# A helical minibinder against a bacterial ArsR-type protein

The starting design was a 79-residue minibinder that laid two helices against a bacterial HTH arsR-type domain-containing protein.

Target sequence: MLCELHADMCKIFSHPVRLRILGALRDGEECVKEIARKLGVGFGTVSPHLLMMKRRGVLLSRKDANRIYYRLAAPRMLEAFDLIRDILSERIRKQAQIVGGTRS

Starting binder: QLSRKELLRKAKRLLRVTEAAMPEWIRNVRRQIEELEQEGEEGAEEEEELEAAAKDMIALFLSMIRFARRLIRYLEANQ

Co-folded model of the target and the binder:
């Protein structure tokens, strides 16, 4: 139950490049060139992640002239992911406290 | 620092936000599919890939909803 959800989310959202892509798209759509520039990496690094996220339905794309723009398929999805990360992080921190003998 | 009450509040918000995100996602994906259908055969492969992705993403949304509901139940039982 919790472990399965955590594993599913990690497959999609735990890669450093993909987390940074989500951050770059938080405020709206961006073209591939701007995403790569904001992340400080080349097109070859970012393009496979964008395609994977699009094929998973996390991102949508559109063409405008000779550019491809990516956007979050559902911006509220990012809020849900942030909440899950907060909840899971709190549980991990509390369990680390138990192992370390600092449970109050 | 987080109390059981604060974690419960976050779990309830997670449920509410996820339940809102799913129809938003479906609406936006349908719009994209409609745009791809207007492209004819050129858009057909991307349309098929997006339809296949919908199965996986809906499953993820449902898993998130189930997680939130189970967490709420656990926290309301004061355990």
């Amino acid at each position: 139950m919790l472990c399965e959800l955590h594993a599913d989310m990690c497959k999609i959202f735990s890669h450093p490049v993909r987390l940074r892509i989500l951050g770059a798209l938080r405020d709206g759509e961006e073209c591939v060139k701007e995403i790569a520039r904001k992340l400080g990496v080349g097109f070859g690094t970012v393009s496979p992640h964008l395609l994977m996220m699009k094929r998973r339905g996390v991102l949508l794309s559109r063409k405008d002239a000779n550019r491809i723009y990516y956007r979050l398929a559902a911006p509220r999805m990012l809020e849900a992911f942030d909440l899950i990360r907060d909840i899971l992080s709190e549980r991990i921190r509390k369990q680390a406290q138990i192992v370390g003998g600092t449970r109050s | 620092q987080l109390s059981r009450k604060e974690l419960l509040r976050k779990a309830k918000r997670l449920l509410r936000v996820t339940e809102a995100a799913m129809p938003e996602w479906i609406r936006n994906v349908r719009r994209q599919i409609e745009e791809l259908e207007q492209e004819g055969e050129e858009g057909a492969e991307e349309e098929e890939e997006l339809e296949a992705a919908a199965k996986d993403m809906i499953a993820l949304f449902l898993s998130m909803i189930r997680f939130a509901r189970r967490l709420i139940r656990y926290l309301e039982a004061n355990q």

The binder's Leu14, Val17, Met64 and Phe67 covered a hydrophobic helical surface that included target Ala80, Ile84 and Ile87. Beside it, binder Lys10, Arg13 and Glu24 formed salt bridges with target Asp86, Glu79 and Arg76, respectively. Further along helix 1, Trp25, Asn28 and Gln32 hydrogen-bonded to the target's backbone.

Every structure and effect reported here came from computation, not measurement. Each candidate was built on the best design so far, the baseline, and its replacements were carried forward only if it ranked higher. Residues belong to the binder unless labelled as the target's.

## The hydrophobic face and its charged rim

The binder carrying p.Lys10Arg + p.Arg70Leu was predicted to bind about as well as the baseline. Arg10 still lay against target Ile87 but lacked the salt bridge to target Asp86, and Leu70 gave up the contact with target Met1. Phe67 gained packing on target Ile84 and Leu88, which may have offset these losses.

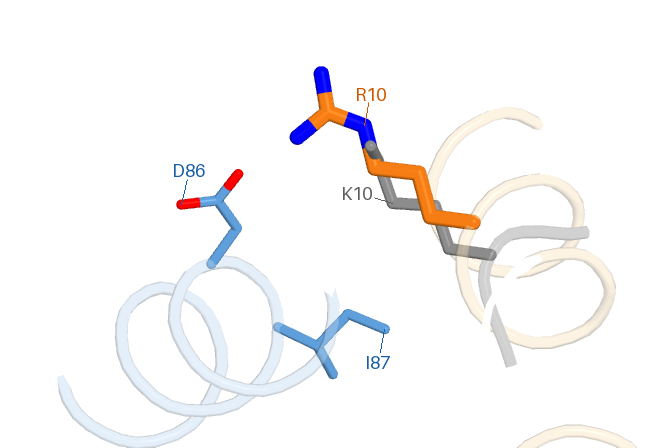
Close-up of p.Lys10Arg beside target Asp86 and Ile87, with the old side chain gray, the new one orange and target residues blue. Dashes in these pictures mark polar contacts in a single prediction; a bond that most other predictions lack is treated as absent in the text.

With p.Val17Tyr + p.Met64Phe, recognition of the target was expected to deteriorate. Tyr17 left target Arg76 and Ala80 for Leu83, keeping Glu79, while Phe64 traded target Ala80 for His6 and Phe81. Arg13 also lost its salt bridge. The rings may have been too bulky to close over the target's small alanine.

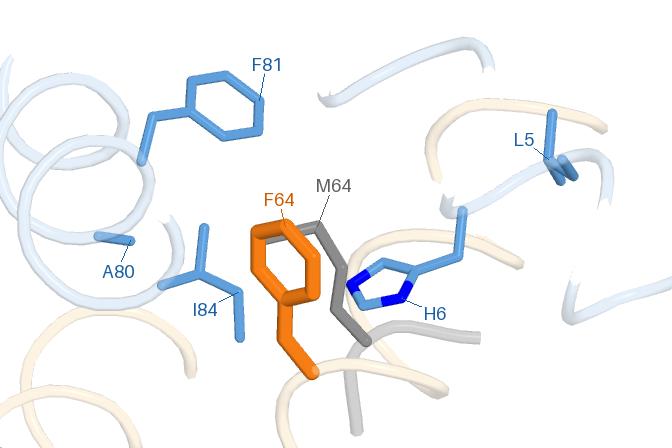
Close-up of p.Met64Phe with target Leu5, His6, Ala80, Phe81 and Ile84.

The p.Glu24Asp + p.Phe67Trp change was roughly neutral for predicted binding. The shorter Asp24 kept the salt bridge to target Arg76 but no longer reached target Ala74. Trp67 exchanged target Leu2 and Leu5 for Met9 and Leu88 while holding Ile87. Preserving both the charge and the aromatic character probably explained the tolerance.

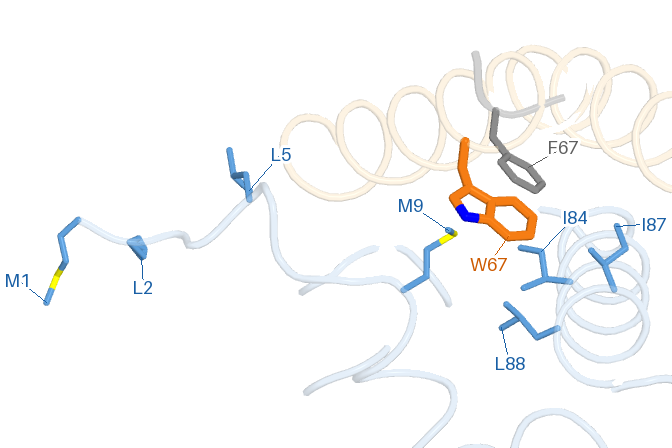
Close-up of p.Phe67Trp among target Met1, Leu2, Leu5, Met9, Ile84, Ile87 and Leu88.

## Around the target's Gly57 and Arg76

Relative to the baseline, p.Trp25Gln + p.Glu49Gln raised predicted affinity, and this candidate became the new baseline. Gln25 kept tryptophan's hydrogen bond to the backbone of target Gly57 but shed its packing on target Gly57, Ala73 and Ala74. Gln49 made no lasting contact, where glutamate had only grazed target Arg55. Meanwhile, Glu24 gained packing on target Pro75 and a hydrogen bond to the backbone of target Arg76. This closer fit may have supplied the gain, though neither replacement was tested alone.

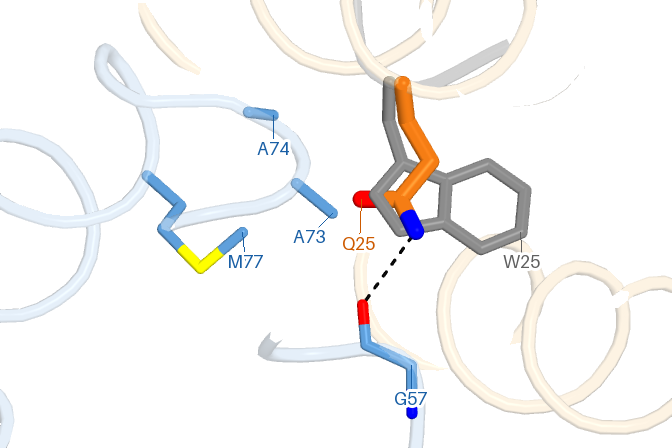
Close-up of p.Trp25Gln with target Gly57, Ala73, Ala74 and Met77.

Modelling p.Val17Lys + p.Ala21Glu + p.Met64Ile suggested poorer binding. Glu21 added a salt bridge to target Arg76, but Lys17 brought a positive charge near that same arginine and lost valine's packing on target Glu79 and Ala80. The branched Ile64 left target Phe81 and Ile84 and picked up Met77. The binder shifted, taking Arg13 and Leu14 off target Leu83, and the new ion pair apparently could not compensate.

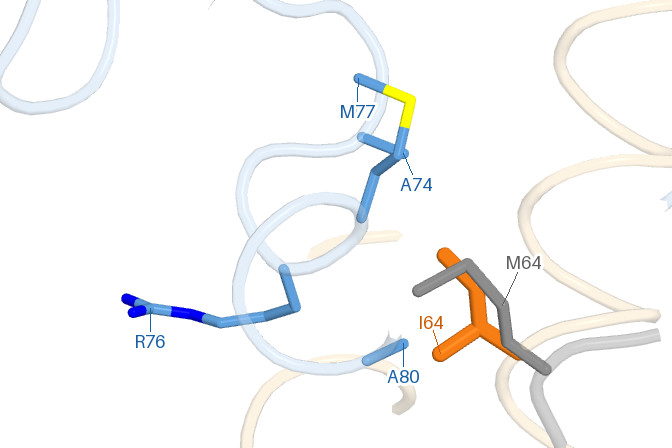
Close-up of p.Met64Ile with target Ala74, Arg76, Met77 and Ala80, the old binder laid onto the new pose.

The binder carrying p.Leu2Met + p.Gln32Thr was predicted to fall far below the baseline. Met2 kept its packing on target Glu90 and added a backbone hydrogen bond to it. Thr32, probably too short, lost glutamine's packing on target Leu60 and its hydrogen bond to the backbone of target Ser61. Glu24 also lost its bond to the backbone of target Arg76.

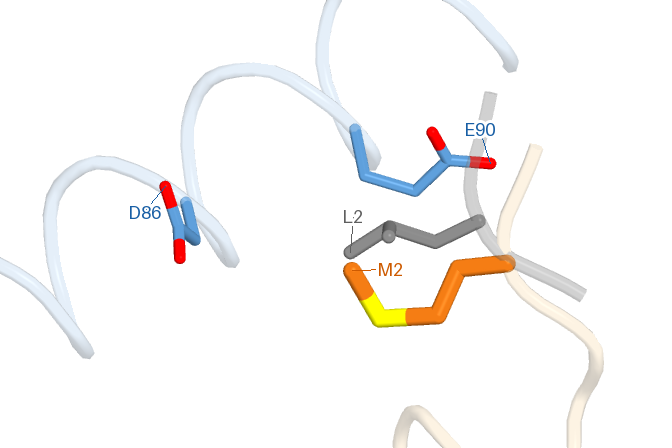
Close-up of p.Leu2Met with target Asp86 and Glu90.

With p.Gln1Ser + p.Gln25Tyr + p.Leu60Gly, recognition was expected to continue essentially unaltered. Position 1 remained peripheral, and Gly60 gave up leucine's contact with target Met9. Tyr25 kept the hydrogen bond to target Gly57 and restored the packing that tryptophan had made, while Glu24 lost packing on target Pro75 and Arg76. Gains and losses may have cancelled.

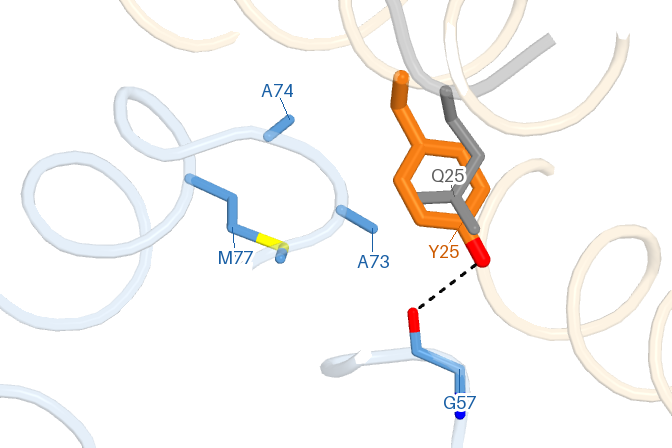
Close-up of p.Gln25Tyr with target Gly57, Ala73, Ala74 and Met77.

The p.Leu2Phe + p.Glu24His + p.Met57Phe change hurt predicted binding severely. Phe2 added contact with target Asp86, but His24 offered target Arg76 only a hydrogen bond in place of glutamate's salt bridge and packing. The stiffer Phe57 kept target Gly57 but lost Val58 and Phe81. Gln25 and Asn28 lost their bonds to the target's backbone, suggesting that this whole region had loosened.

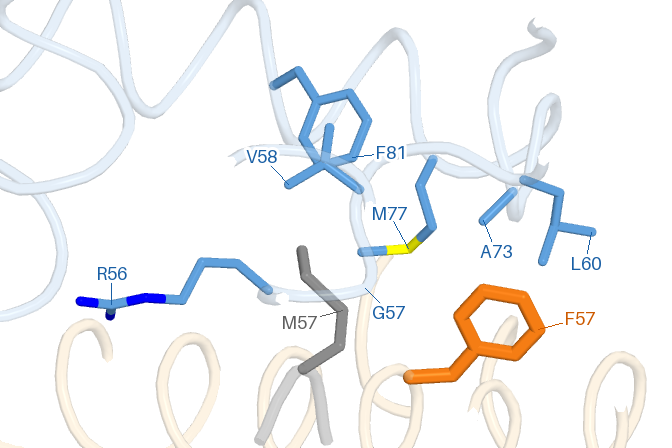
Close-up of p.Met57Phe with target Arg56, Gly57, Val58, Leu60, Ala73, Met77 and Phe81.

## The amino terminus and helix 2

Against the baseline, p.Gln1Ser + p.Leu2Met + p.Ala53Gly raised predicted affinity, and these replacements were carried forward. Met2 lay against target Asp86 as well as Glu90 and made a backbone hydrogen bond to the latter. Ser1 hardly met the target, and Gly53 only skimmed target Arg55, where alanine had packed. Some packing elsewhere was lost, so the contacts did not clearly explain the gain. The presence of Met2 here did suggest that Thr32 had been the liability in their earlier pairing.

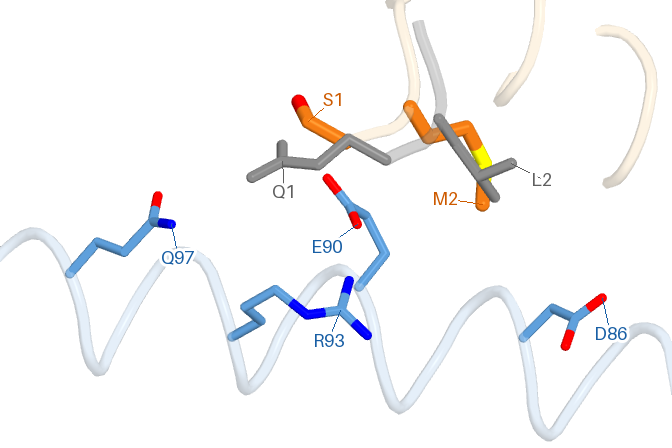
Close-up of p.Leu2Met and p.Gln1Ser with target Asp86, Glu90, Arg93 and Gln97.

Modelling p.Glu46Gln + p.Gly53Phe + p.Met57Tyr suggested much poorer binding. The uncharged Gln46 lost the salt bridge to target Lys54. Phe53 reached target Ile12 and Arg56, and Tyr57 moved from target Gly57 to Met77 while keeping Val58. The added bulk may have propped the surfaces apart, since Glu24 lost its hold on target Pro75 and the Arg76 backbone.

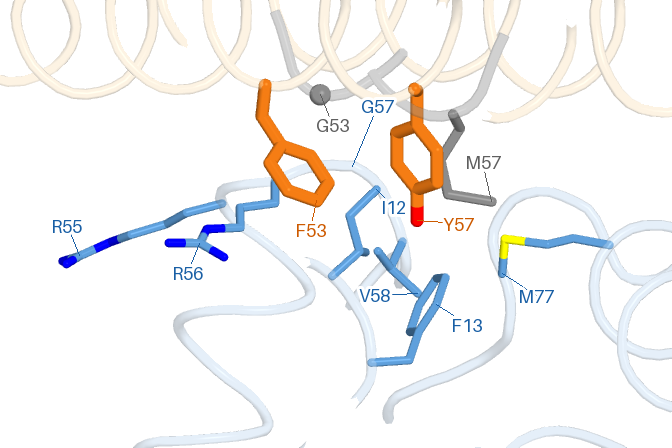
Close-up of p.Met57Tyr and p.Gly53Phe with target Ile12, Phe13, Arg55, Arg56, Gly57, Val58 and Met77.

## Along helix 1 and across to helix 2

The binder carrying p.Val17Asp + p.Gln25Leu + p.Ser63Asp was predicted to bind far less well than the baseline. It had no reliable placement on the target, so new contacts could not be read. Plausibly, Asp17 put a charge where valine had nestled against target Glu79 and Ala80, and Leu25 could not supply a side-chain hydrogen bond to target Gly57. Ser63 had only brushed target Leu5.

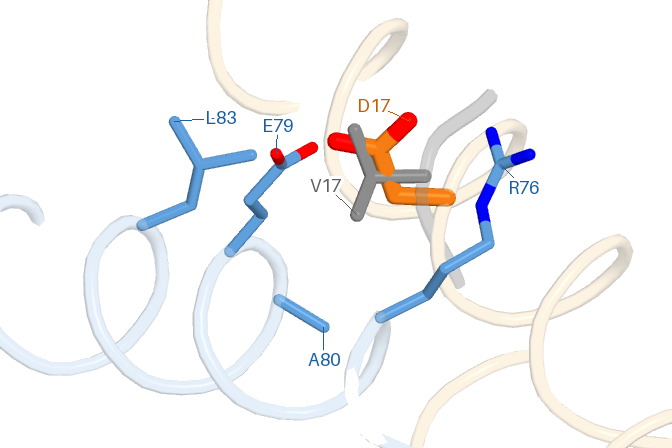
Close-up of p.Val17Asp with target Arg76, Glu79, Ala80 and Leu83.

With p.Lys10Thr + p.Ala21Gln, recognition was expected to deteriorate sharply. Thr10 kept the packing on target Leu83 and Ile87 but not the salt bridge to Asp86. Gln21 extended to target Ala74, while Glu24 lost that contact and its bond to the target's Arg76 backbone. The earlier Arg10 candidate had tolerated losing the salt bridge, so crowding at position 21 seemed the likelier cause.

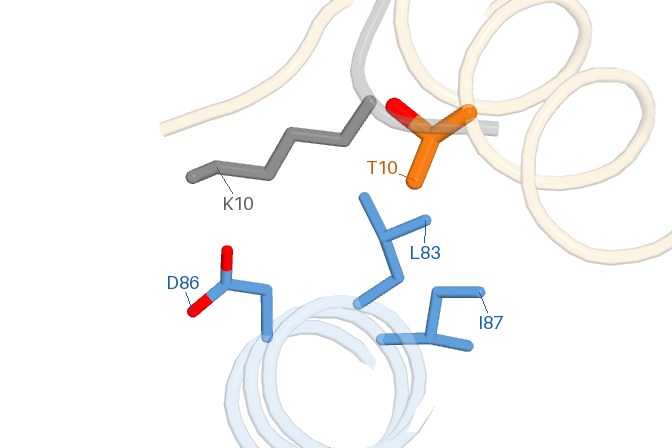
Close-up of p.Lys10Thr with target Leu83, Asp86 and Ile87.

The p.Ala21Tyr + p.Ala54Gln + p.Phe67Ile change was highly damaging to predicted binding. Ile67 kept target Leu2 and Leu5 and added Met1, but abandoned Ile84, Ile87 and Leu88, perhaps lacking a ring's reach. Gln54 found no stable partner. Tyr21 rested on target Arg76 as alanine had, but Val17 lost contact with that arginine and Glu24 lost its bond to the arginine's backbone.

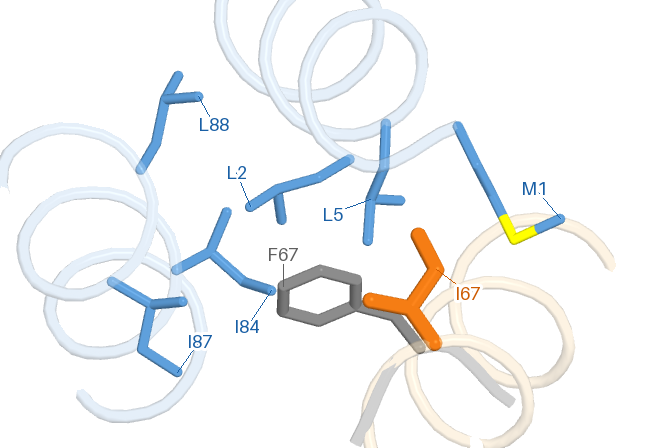
Close-up of p.Phe67Ile with target Met1, Leu2, Leu5, Ile84, Ile87 and Leu88.

Compared with the baseline, p.Ala21Gly + p.Ala54Leu lowered predicted affinity. Without alanine's methyl group, Gly21 only grazed target Arg76, and Leu54 made no persistent contact. Glu24 again lost packing and its bond to the target's backbone. Glycine also tends to weaken helices, so position 21 appeared to suit a side chain that was small but present.

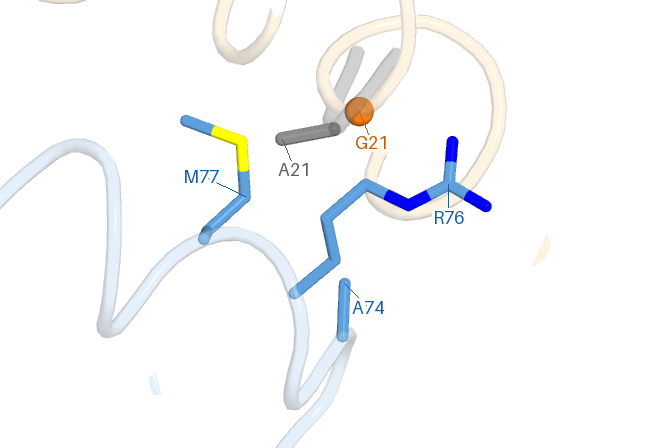
Close-up of p.Ala21Gly with target Ala74, Arg76 and Met77.

Modelling p.Val29Tyr + p.Leu50Arg + p.Gly53Lys suggested far weaker binding. Tyr29 and Arg50 lost even the light contact their predecessors had made with target Leu60. Lys53 sat near target Lys54, where repulsion from the basic stretch running through Arg56 was likely. Glu24 also came off target Ala74 and Pro75.

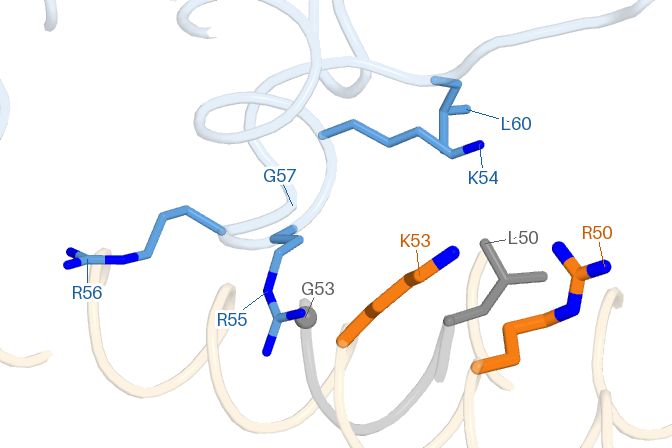
Close-up of p.Gly53Lys and p.Leu50Arg with target Lys54, Arg55, Arg56, Gly57 and Leu60.

The binder carrying p.Lys10Tyr + p.Asn28Phe was predicted to underperform the baseline by a wide margin, and its position on the target was uncertain. Tyrosine could not reproduce lysine's salt bridge to target Asp86, nor phenylalanine the hydrogen bond from Asn28 to the backbone of target Ala73. Either loss, or the bulk of the rings, might have been responsible.

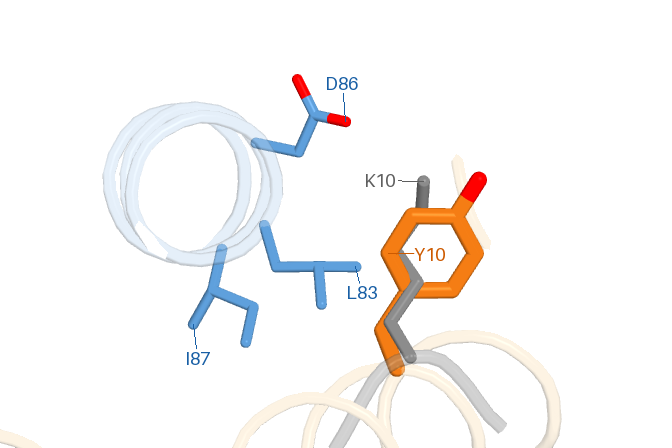
Close-up of p.Lys10Tyr with target Leu83, Asp86 and Ile87.

With p.Glu24Phe + p.Gln32Lys, recognition was expected to worsen greatly. Phe24 merely leaned on target Arg76, without the salt bridge, the backbone hydrogen bond or the packing on target Ala74 and Pro75. Lys32, like threonine before it, failed to bond to target Ser61. Both sites seemed to need specific polar partners.

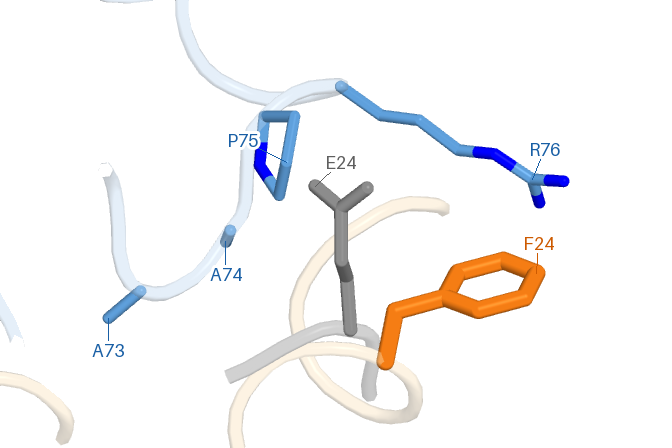
Close-up of p.Glu24Phe with target Ala73, Ala74, Pro75 and Arg76.

The p.Leu14Met + p.Val29Leu change hurt predicted binding badly. Met14 retained target Leu83 and Ile84 but lost Ala80, and Leu29 had no consistent contact. Glu24 once more lost packing and its bond to the target's Arg76 backbone. Leucine's branched shape may have seated helix 1 better, although these modest changes did not fully explain so large a drop.

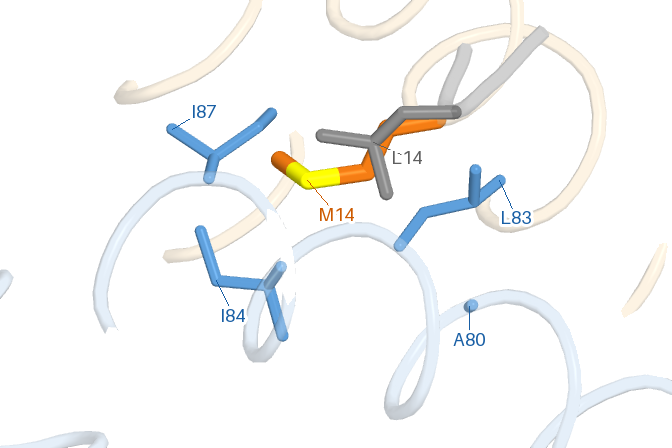
Close-up of p.Leu14Met with target Ala80, Leu83, Ile84 and Ile87.

## The resulting interface

The best design overall carried p.Gln1Ser + p.Leu2Met + p.Trp25Gln + p.Glu49Gln + p.Ala53Gly. It was predicted to bind better than the starting design, with a confidently modelled interface.

Final binder: SMSRKELLRKAKRLLRVTEAAMPEQIRNVRRQIEELEQEGEEGAEEEEQLEAGAKDMIALFLSMIRFARRLIRYLEANQ

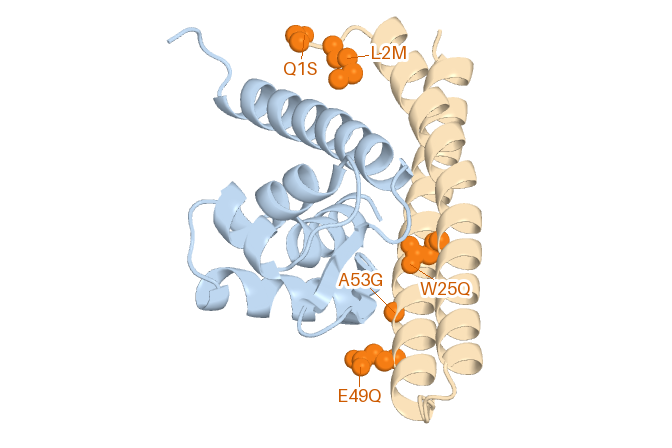
The whole final complex, with the target pale blue, the binder pale orange and side chains that differ from the start as orange spheres.

Because replacements always came in groups, preferences at single positions remained inferences. The predictions favored a closely fitted hydrophobic centre: Leu14, Val17 and Met64 around target Ala80, a flexible Met57 against target Val58, and an aromatic residue at 67 reaching target Ile87 and Leu88.

Around target Arg76, they favored alanine at 21 and an acidic residue at 24, whose bond to that arginine's backbone disappeared in many weaker candidates. They also favored a hydrogen-bond donor at 25, with Asn28 and Gln32 bonding to the target's backbone. Lys10, Arg13 and Glu46 supplied complementary charges at the rim, and Met2 lay against target Glu90.

The predictions argued against bulky or charged side chains at 17, larger residues or glycine at 21, loss of the negative charge at 24, aromatic rings at 53 and 57, and positive charge facing target Lys54 to Arg56.